Biochemist: The site on this bacterial PIN domain-containing protein mixes aromatic and aliphatic side chains with acidic ones. How can a 91-residue minibinder cover the oily parts while accommodating the charges?

Target sequence: MRLLLDTHAIYWYVEGSPHLSETARSLIQDAANEILISPASCWEVAVKVSIGEMILDRPHEDSLGLMHDDHGFRILPIETAHTAFLGRMPFVPGHKDPFDRLLSAQSLVERAPMVSADAALDAHGVTRIW

Starting binder: HQEERRRDAREIRRAVRELLRLVDPDDAEDLQFDAFILVQKVLNNRLDDEETDEIAREAARKLKEQGYSEEVIEVFVQLFLAFVRFMRRLQ

Predicted complex (target, then binder):
């Protein structure tokens, strides 16, 4: 199964955090699943680490490259189909975050359920697993 | 080159903090998203340094038309270029 991780799921998995659900951990660790991460999440990690809102074991860590090399995650590039879908997505009051909207667009276009604890993403119509 | 990656990360940090100081949080988030989209355009089309600089100049012109100050525009361009370098090293 192709699964798209949101930013917190990536972070909690890499850090071994108990905030990651057992369902999410089992799905990510199952070799039958293709685990996708977005450049949007890597941007968010880089920014949050840079401003002190997120702490990684290695402060200068290259999160995309290390996640791909160390965990076998596959990068899902931002393609024209994703941004075209994003442009057609309705704006939902209270759910304006452009990065959340983009991740949701990628999940819907790729038919990749999102591994995320954030129920607010349900407003965008994604299949969410936690 | 981990030293160069650390420099680019510090430049990204500085630029984001300056945006948050210069504009409200919603505008700062929108500017970051705009920069992110332009970075993906550069990477996906494998643009060279000259083409990347032209993208930066075009973005600066558009932001000026939208009424952003020269200080905000300079920080945006710094963020965009630093992130392009940072992401190229991931690939």
């Amino acid at each position: 199964m192709r699964l798209l991780l949101d930013t917190h799921a990536i972070y909690w998995y890499v850090e071994g955090s108990p905030h990651l659900s057992e369902t999410a951990r089992s799905l990510i660790q199952d070799a039958a699943n293709e685990i996708l991460i977005s450049p949007a999440s890597c941007w968010e990690v880089a920014v949050k680490v840079s401003i002190g809102e997120m702490i990684l074991d290695r402060p200068h860590e290259d999160s995309l490259g290390l996640m791909h090399d160390d965990h076998g995650f596959r990068i899902l590039p931002i393609e024209t189909a994703h941004t075209a879908f994003l442009g057609r997505m309705p704006f939902v009051p209270g759910h304006k975050d452009p990065f959340d909207r983009l991740l949701s667009a990628q999940s819907l276009v790729e038919r990749a359920p999102m591994v995320s604890a954030d129920a607010a993403l349900d407003a965008h119509g994604v299949t969410r697993i936690w | 080159h981990q030293e160069e990656r650390r420099r680019d990360a510090r430049e990204i940090r500085r630029a984001v903090r300056e945006l948050l100081r210069l504009v409200d949080p919603d505008d700062a988030e929108d500017l970051q998203f705009d920069a992110f989209i332009l970075v993906q355009k550069v990477l996906n089309n494998r643009l060279d340094d000259e083409e990347t600089d032209e993208i930066a100049r075009e973005a600066a012109r558009k932001l000026k038309e939208q009424g952003y100050s020269e200080e905000v525009i300079e920080v945006f361009v710094q963020l965009f270029l630093a992130f392009v370098r940072f992401m190229r090293r991931l690939q």

Structural biologist: We can compare replacements in the binder, each trial building on the best design so far. All structures and outcomes here are computed, and none is measured.

Biochemist: Trial 1 is R13K/E29R. R13, on the binder's helix 1, touches target S50. E29, on helix 2, lies against target P98, near acidic D97.

Structural biologist: The pair is predicted to boost binding and is carried forward. K13 still meets S50, while R29 forms salt bridges with target E44 and D97 and rests on P98 and F99. Turning repulsion into attraction is the likely benefit, though the replacements come together.

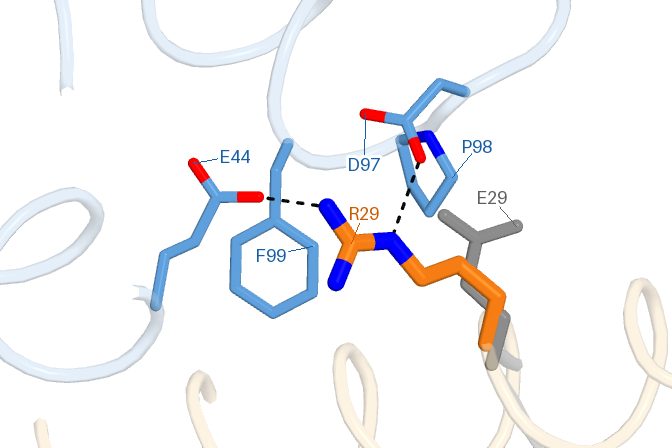
E29R beside target E44, D97, P98 and F99, with the old side chain gray, the new one orange and target residues blue. Only one of the repeated predictions is pictured each time, with dashes for its possible hydrogen bonds; the description keeps to bonds found in a majority of the models.

Biochemist: Trial 2 is R29D/F36M/F86L. R29 holds those bridges, F36 on helix 2 sits among target P39, A40, W43, I78, F99 and L102, and F86 on helix 4 meets target E61 and L64.

Structural biologist: This is computed to be strongly unfavorable. D29 loses the bridges, M36 no longer reaches P39 or L102, and binder L86 only grazes the target. Lost charge pairing and thinner packing probably outweigh a new bridge from binder D26 to target K96.

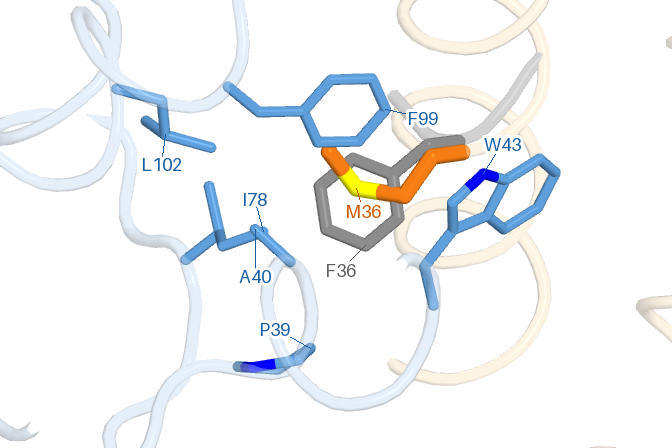
F36M with target P39, A40, W43, I78, F99 and L102.

Biochemist: What about trial 3, L20S/R29F/Q32R? L20 has no lasting contact, R29 pairs with the target's acids, and Q32 skims target W43, V47 and F99.

Structural biologist: It is far inferior by the score. S20 brushes target I51 and R32 leans on W43 and V47. F29 covers target D97, P98 and F99, but its ring cannot form salt bridges, a plausible cost. Binder F33 also slips off target L86 and L102.

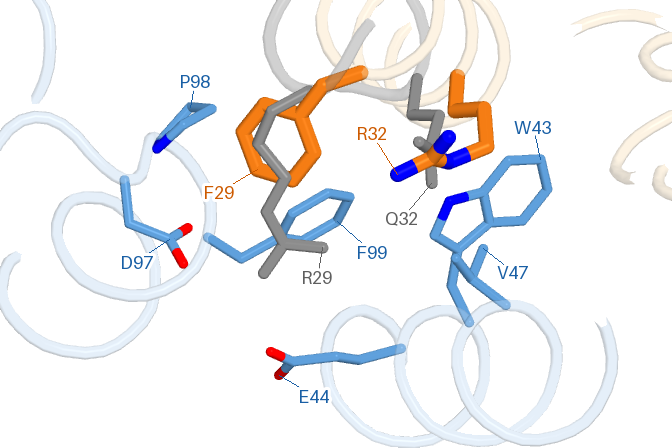
R29F/Q32R with target W43, E44, V47, D97, P98 and F99.

Biochemist: Trial 4 is Q2R/L20Q/I37L/L90N. Q2 and L20 have no regular partners, I37 grazes target L102, and L90 rests on target L64.

Structural biologist: The set is predicted to be advantageous and becomes the best design so far. R2 lightly meets target E61, N90 skims E61 and L64, and Q20 and L37 hold no contact. Binder V39 now reaches target W43. These modest shifts don't clearly explain the gain.

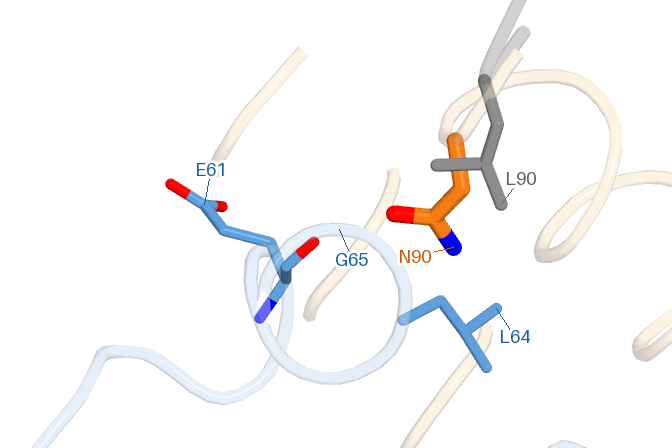
L90N with target E61, L64 and G65.

Biochemist: Trial 5 is A9S/F33I/F36V/V39F. A9 touches target H60, F33 on helix 2 nestles against target L86, P98, F99 and L102, F36 fills its hydrophobic patch, and V39 meets target W43.

Structural biologist: Binding is predicted to diminish sharply, and the binder cannot be placed reliably, so there are no new contacts to read. I suspect that short, branched side chains cannot fill the space of the rings at 33 and 36.

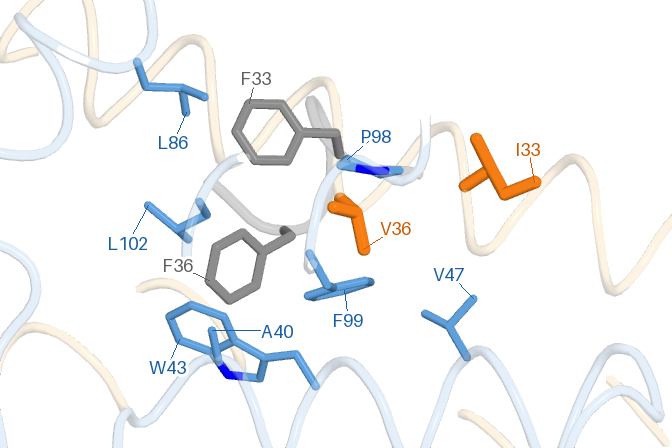
F33I/F36V with target A40, W43, V47, L86, P98, F99 and L102.

Biochemist: Trial 6 is I12T/F33W. I12 only brushes target S50, and F33 has the partners just described.

Structural biologist: The prediction is that this is very damaging. T12 loses its contact. W33 keeps the same neighbors, but the binder shifts, and its R29 separates from target E44, D97 and P98. The larger ring may lever that arginine out of position.

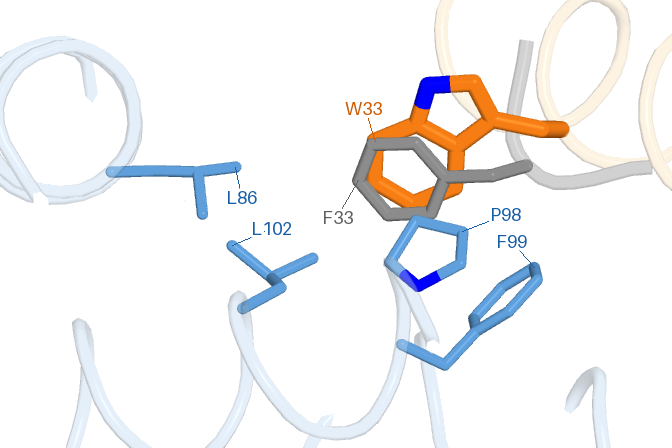
F33W with target L86, P98, F99 and L102.

Biochemist: In trial 7, F36W/M87L, the outgoing residues are the ring beside target W43 and a helix 4 methionine touching target L64.

Structural biologist: These replacements are computed to be highly unfavorable. L87 lets go of L64. W36 retains the old partners, yet binder A35 and V39 lose target W43, and binder F83 loses target V47. Extra bulk may prop the surfaces apart, so keeping a residue's own contacts does not guarantee a fit.

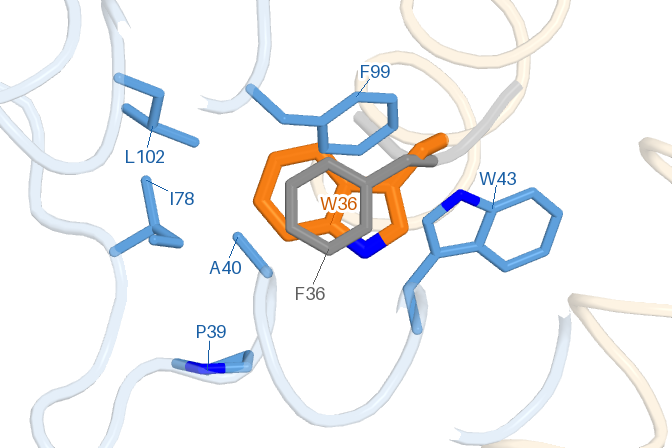
F36W with target P39, A40, W43, I78, F99 and L102.

Biochemist: Trial 8 is R5N/Q32N/F33K/F83M. R5 hydrogen-bonds to the backbone of target E61, Q32 makes glancing contacts, F33 occupies its oily patch, and F83 on helix 4 covers target W43, A46 and V47.

Structural biologist: By the score it is greatly inferior, and no trustworthy arrangement emerges. Putting a charged lysine against hydrophobic residues is probably costly, although the other replacements may contribute.

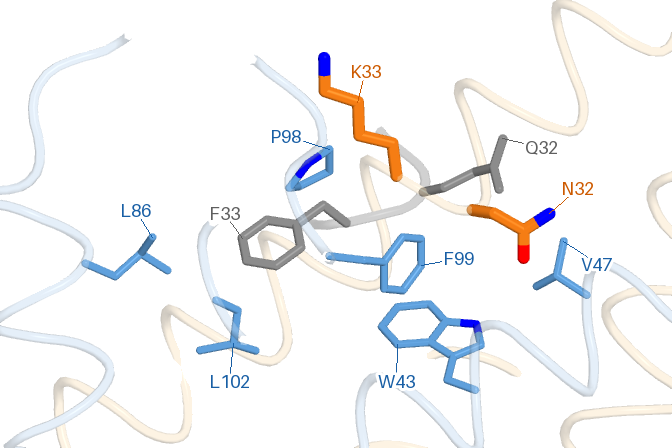
Q32N/F33K with target W43, V47, L86, P98, F99 and L102.

Biochemist: And trial 9, R29I/F36D? R29 bridges to target E44 and D97, while F36 lies between target W43, I78 and their neighbors.

Structural biologist: Predicted binding diminishes steeply, and the binder's position is again uncertain. Isoleucine offers the acids no polar partner, and burying aspartate would strip water from its charge with little in return. Either could be responsible.

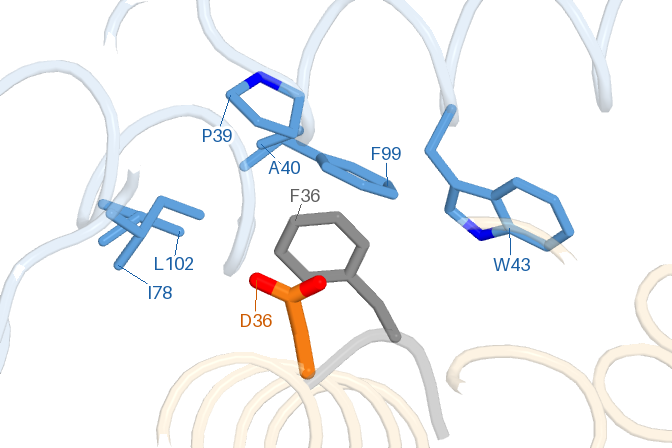
F36D with target P39, A40, W43, I78, F99 and L102.

Biochemist: Trial 10 is R46G alone, in a binder loop with no persistent target contact.

Structural biologist: It is predicted to be tolerated, with essentially no change, and is not adopted. G46 also stays clear of the target, so the interface presumably has little use for this side chain.

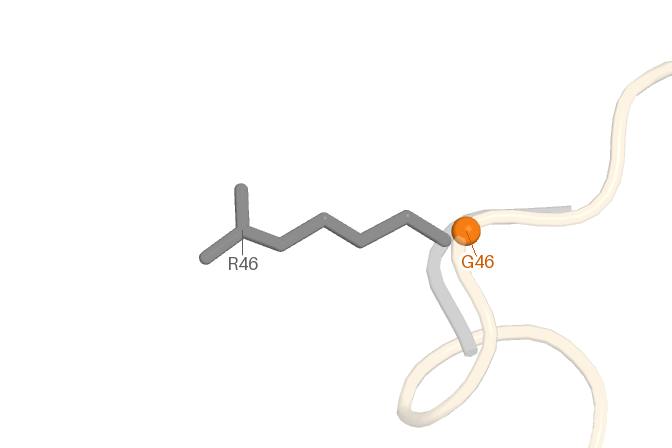
R46G, with no target residue near enough to draw.

Biochemist: Trial 11 is M87N, replacing the methionine that rests on target L64.

Structural biologist: That is computed to be favorable, and N87 is kept. It only grazes L64, while binder R2 gains a salt bridge with target E61. The smaller residue may let this edge settle differently. The gain belongs to this replacement, but the mechanism is an inference.

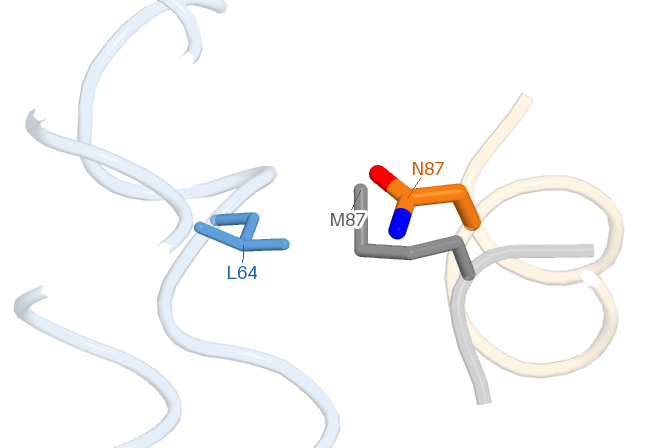
M87N with target L64.

Biochemist: Trial 12 is D26E/A35G/F83I. D26 pairs with target K96, A35 touches target W43, and F83 spans target W43, A46 and V47.

Structural biologist: Together they are predicted to be severely damaging. E26 hardly reaches K96, G35 loses contact, and I83 retains only W43. Binder V39 and L79 also come off W43, and binder Q40 leaves target P39. Shrinking side chains around the tryptophan probably loosens its enclosure.

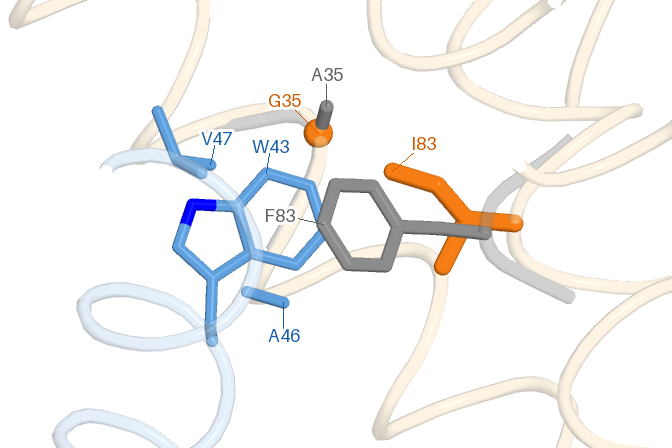
A35G/F83I with target W43, A46 and V47.

Biochemist: Trial 13 is R10E/N87M. R10 has no stable partner, and N87 skims target L64.

Structural biologist: The score is about level, so the best design so far stands. E10 brushes target H60, and M87 regains its packing against L64. R10E might offset the methionine's return, or the preference at 87 may depend on context.

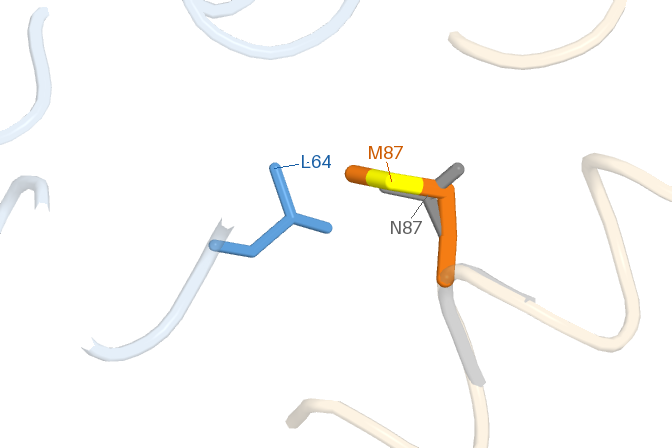
N87M with target L64.

Biochemist: Trial 14 is V39E/D48G/F86L. V39 touches target W43, D48 sits in a binder loop without lasting contacts, and F86 meets target E61 and L64.

Structural biologist: This combination is superior by the score and is carried forward. E39 still lies along W43, perhaps through its methylene groups. G48 has no partner, and binder L86 just grazes E61. The contacts leave the gain unexplained, but they suggest that the ring at 86 is dispensable and was not the main problem in trial 2.

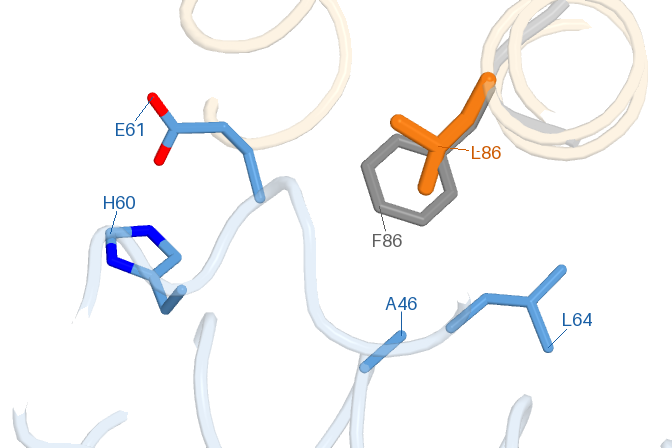
F86L with target A46, H60, E61 and L64.

Biochemist: Trial 15 is V16A/Q32E/F33V/F83V. V16 meets target V47 and I51, Q32 skims the surface, and F33 and F83 cover their hydrophobic patches.

Structural biologist: The result is computed to be very unfavorable. A16 scarcely reaches V47, V33 keeps only target P98 and F99, and V83 only target W43. E32 gains packing against W43 and F99, and binder R17 and Q20 find contacts, but these apparently cannot repay the lost hydrophobic volume.

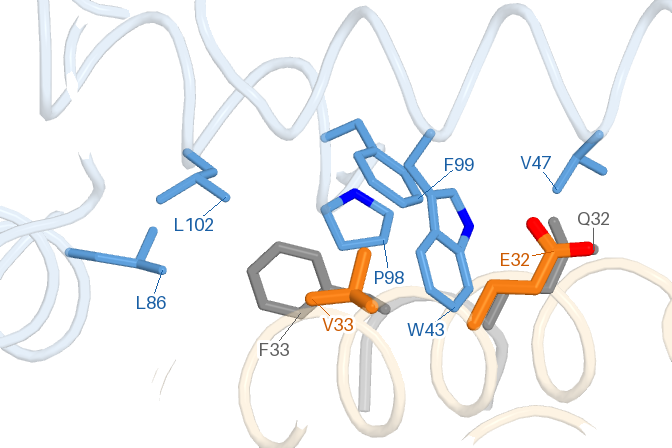
Q32E/F33V with target W43, V47, L86, P98, F99 and L102.

Biochemist: Trial 16 is R29H alone. The arginine bridges to target E44 and D97 and lies over P98 and F99.

Structural biologist: Histidine is predicted to be tolerated, with no real change, and R29 stays. H29 hydrogen-bonds to D97 and still covers P98 and F99. So the salt bridges seem replaceable if a polar contact with D97 survives, something the glutamate, aspartate and phenylalanine did not provide.

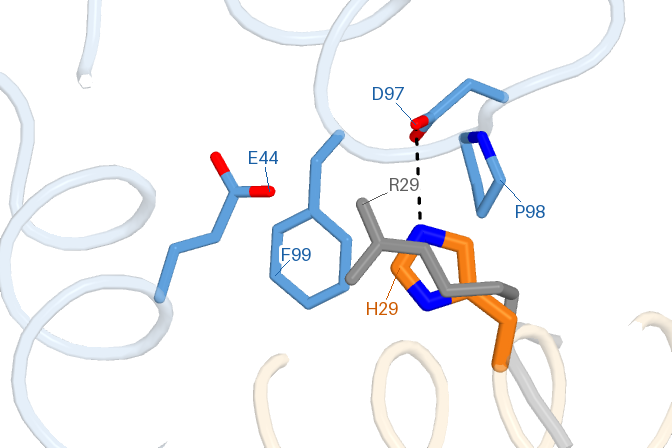
R29H with target E44, D97, P98 and F99.

Biochemist: Trial 17 is L79Y, on helix 4, where the leucine touches target W43.

Structural biologist: On its own, it is predicted to diminish binding greatly. Y79 still meets W43 and binder Q32 joins it, but binder A35 and E39 lose W43, and binder V16 loses target V47. The larger ring probably crowds a closely fitted region.

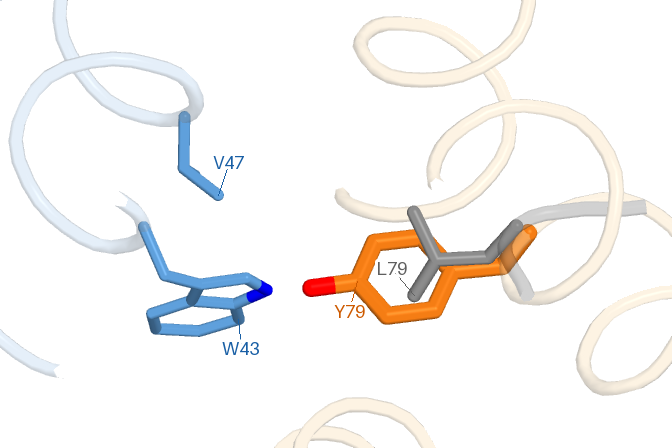
L79Y with target W43 and V47.

Biochemist: Which design is the best overall?

Structural biologist: The one from trial 14, carrying Q2R/R13K/L20Q/E29R/I37L/V39E/D48G/F86L/M87N/L90N. It is far superior to the start by the score, and its interface is predicted with confidence.

Final binder: HREERRRDAREIKRAVRELQRLVDPDDARDLQFDAFLLEQKVLNNRLGDEETDEIAREAARKLKEQGYSEEVIEVFVQLFLAFVRLNRRNQ

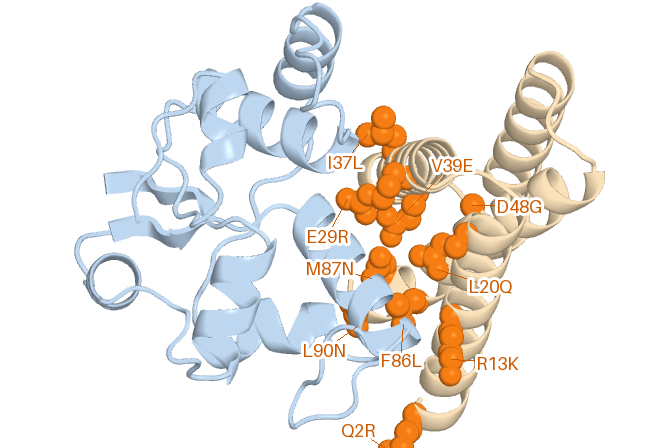
The whole final complex, with the target pale blue, the binder pale orange and side chains that differ from the start as orange spheres.

Biochemist: What does this target want from a binder?

Structural biologist: The predictions favor a closely fitted hydrophobic center. Binder F33 covers target L86, P98, F99 and L102, while binder F36, A35, L79 and F83 surround target W43. Binder V16 adds cover over target V47 and I51. Every trial altering 33, 36 or 83 fares much worse, though always with accompanying replacements. Only at 79 is the cost of a larger side chain isolated.

Around that center, they favor arginine or histidine at binder 29, facing target D97. The final model also pairs binder D26 with target K96 and binder R6 with target E61, and binder N44 hydrogen-bonds to the backbone of target I78. Binder positions 86, 87 and 90 accept smaller or more polar residues. The predictions argue against acidic or purely hydrophobic side chains at 29, charges at 33 or 36, and either shrinking or enlarging the central side chains.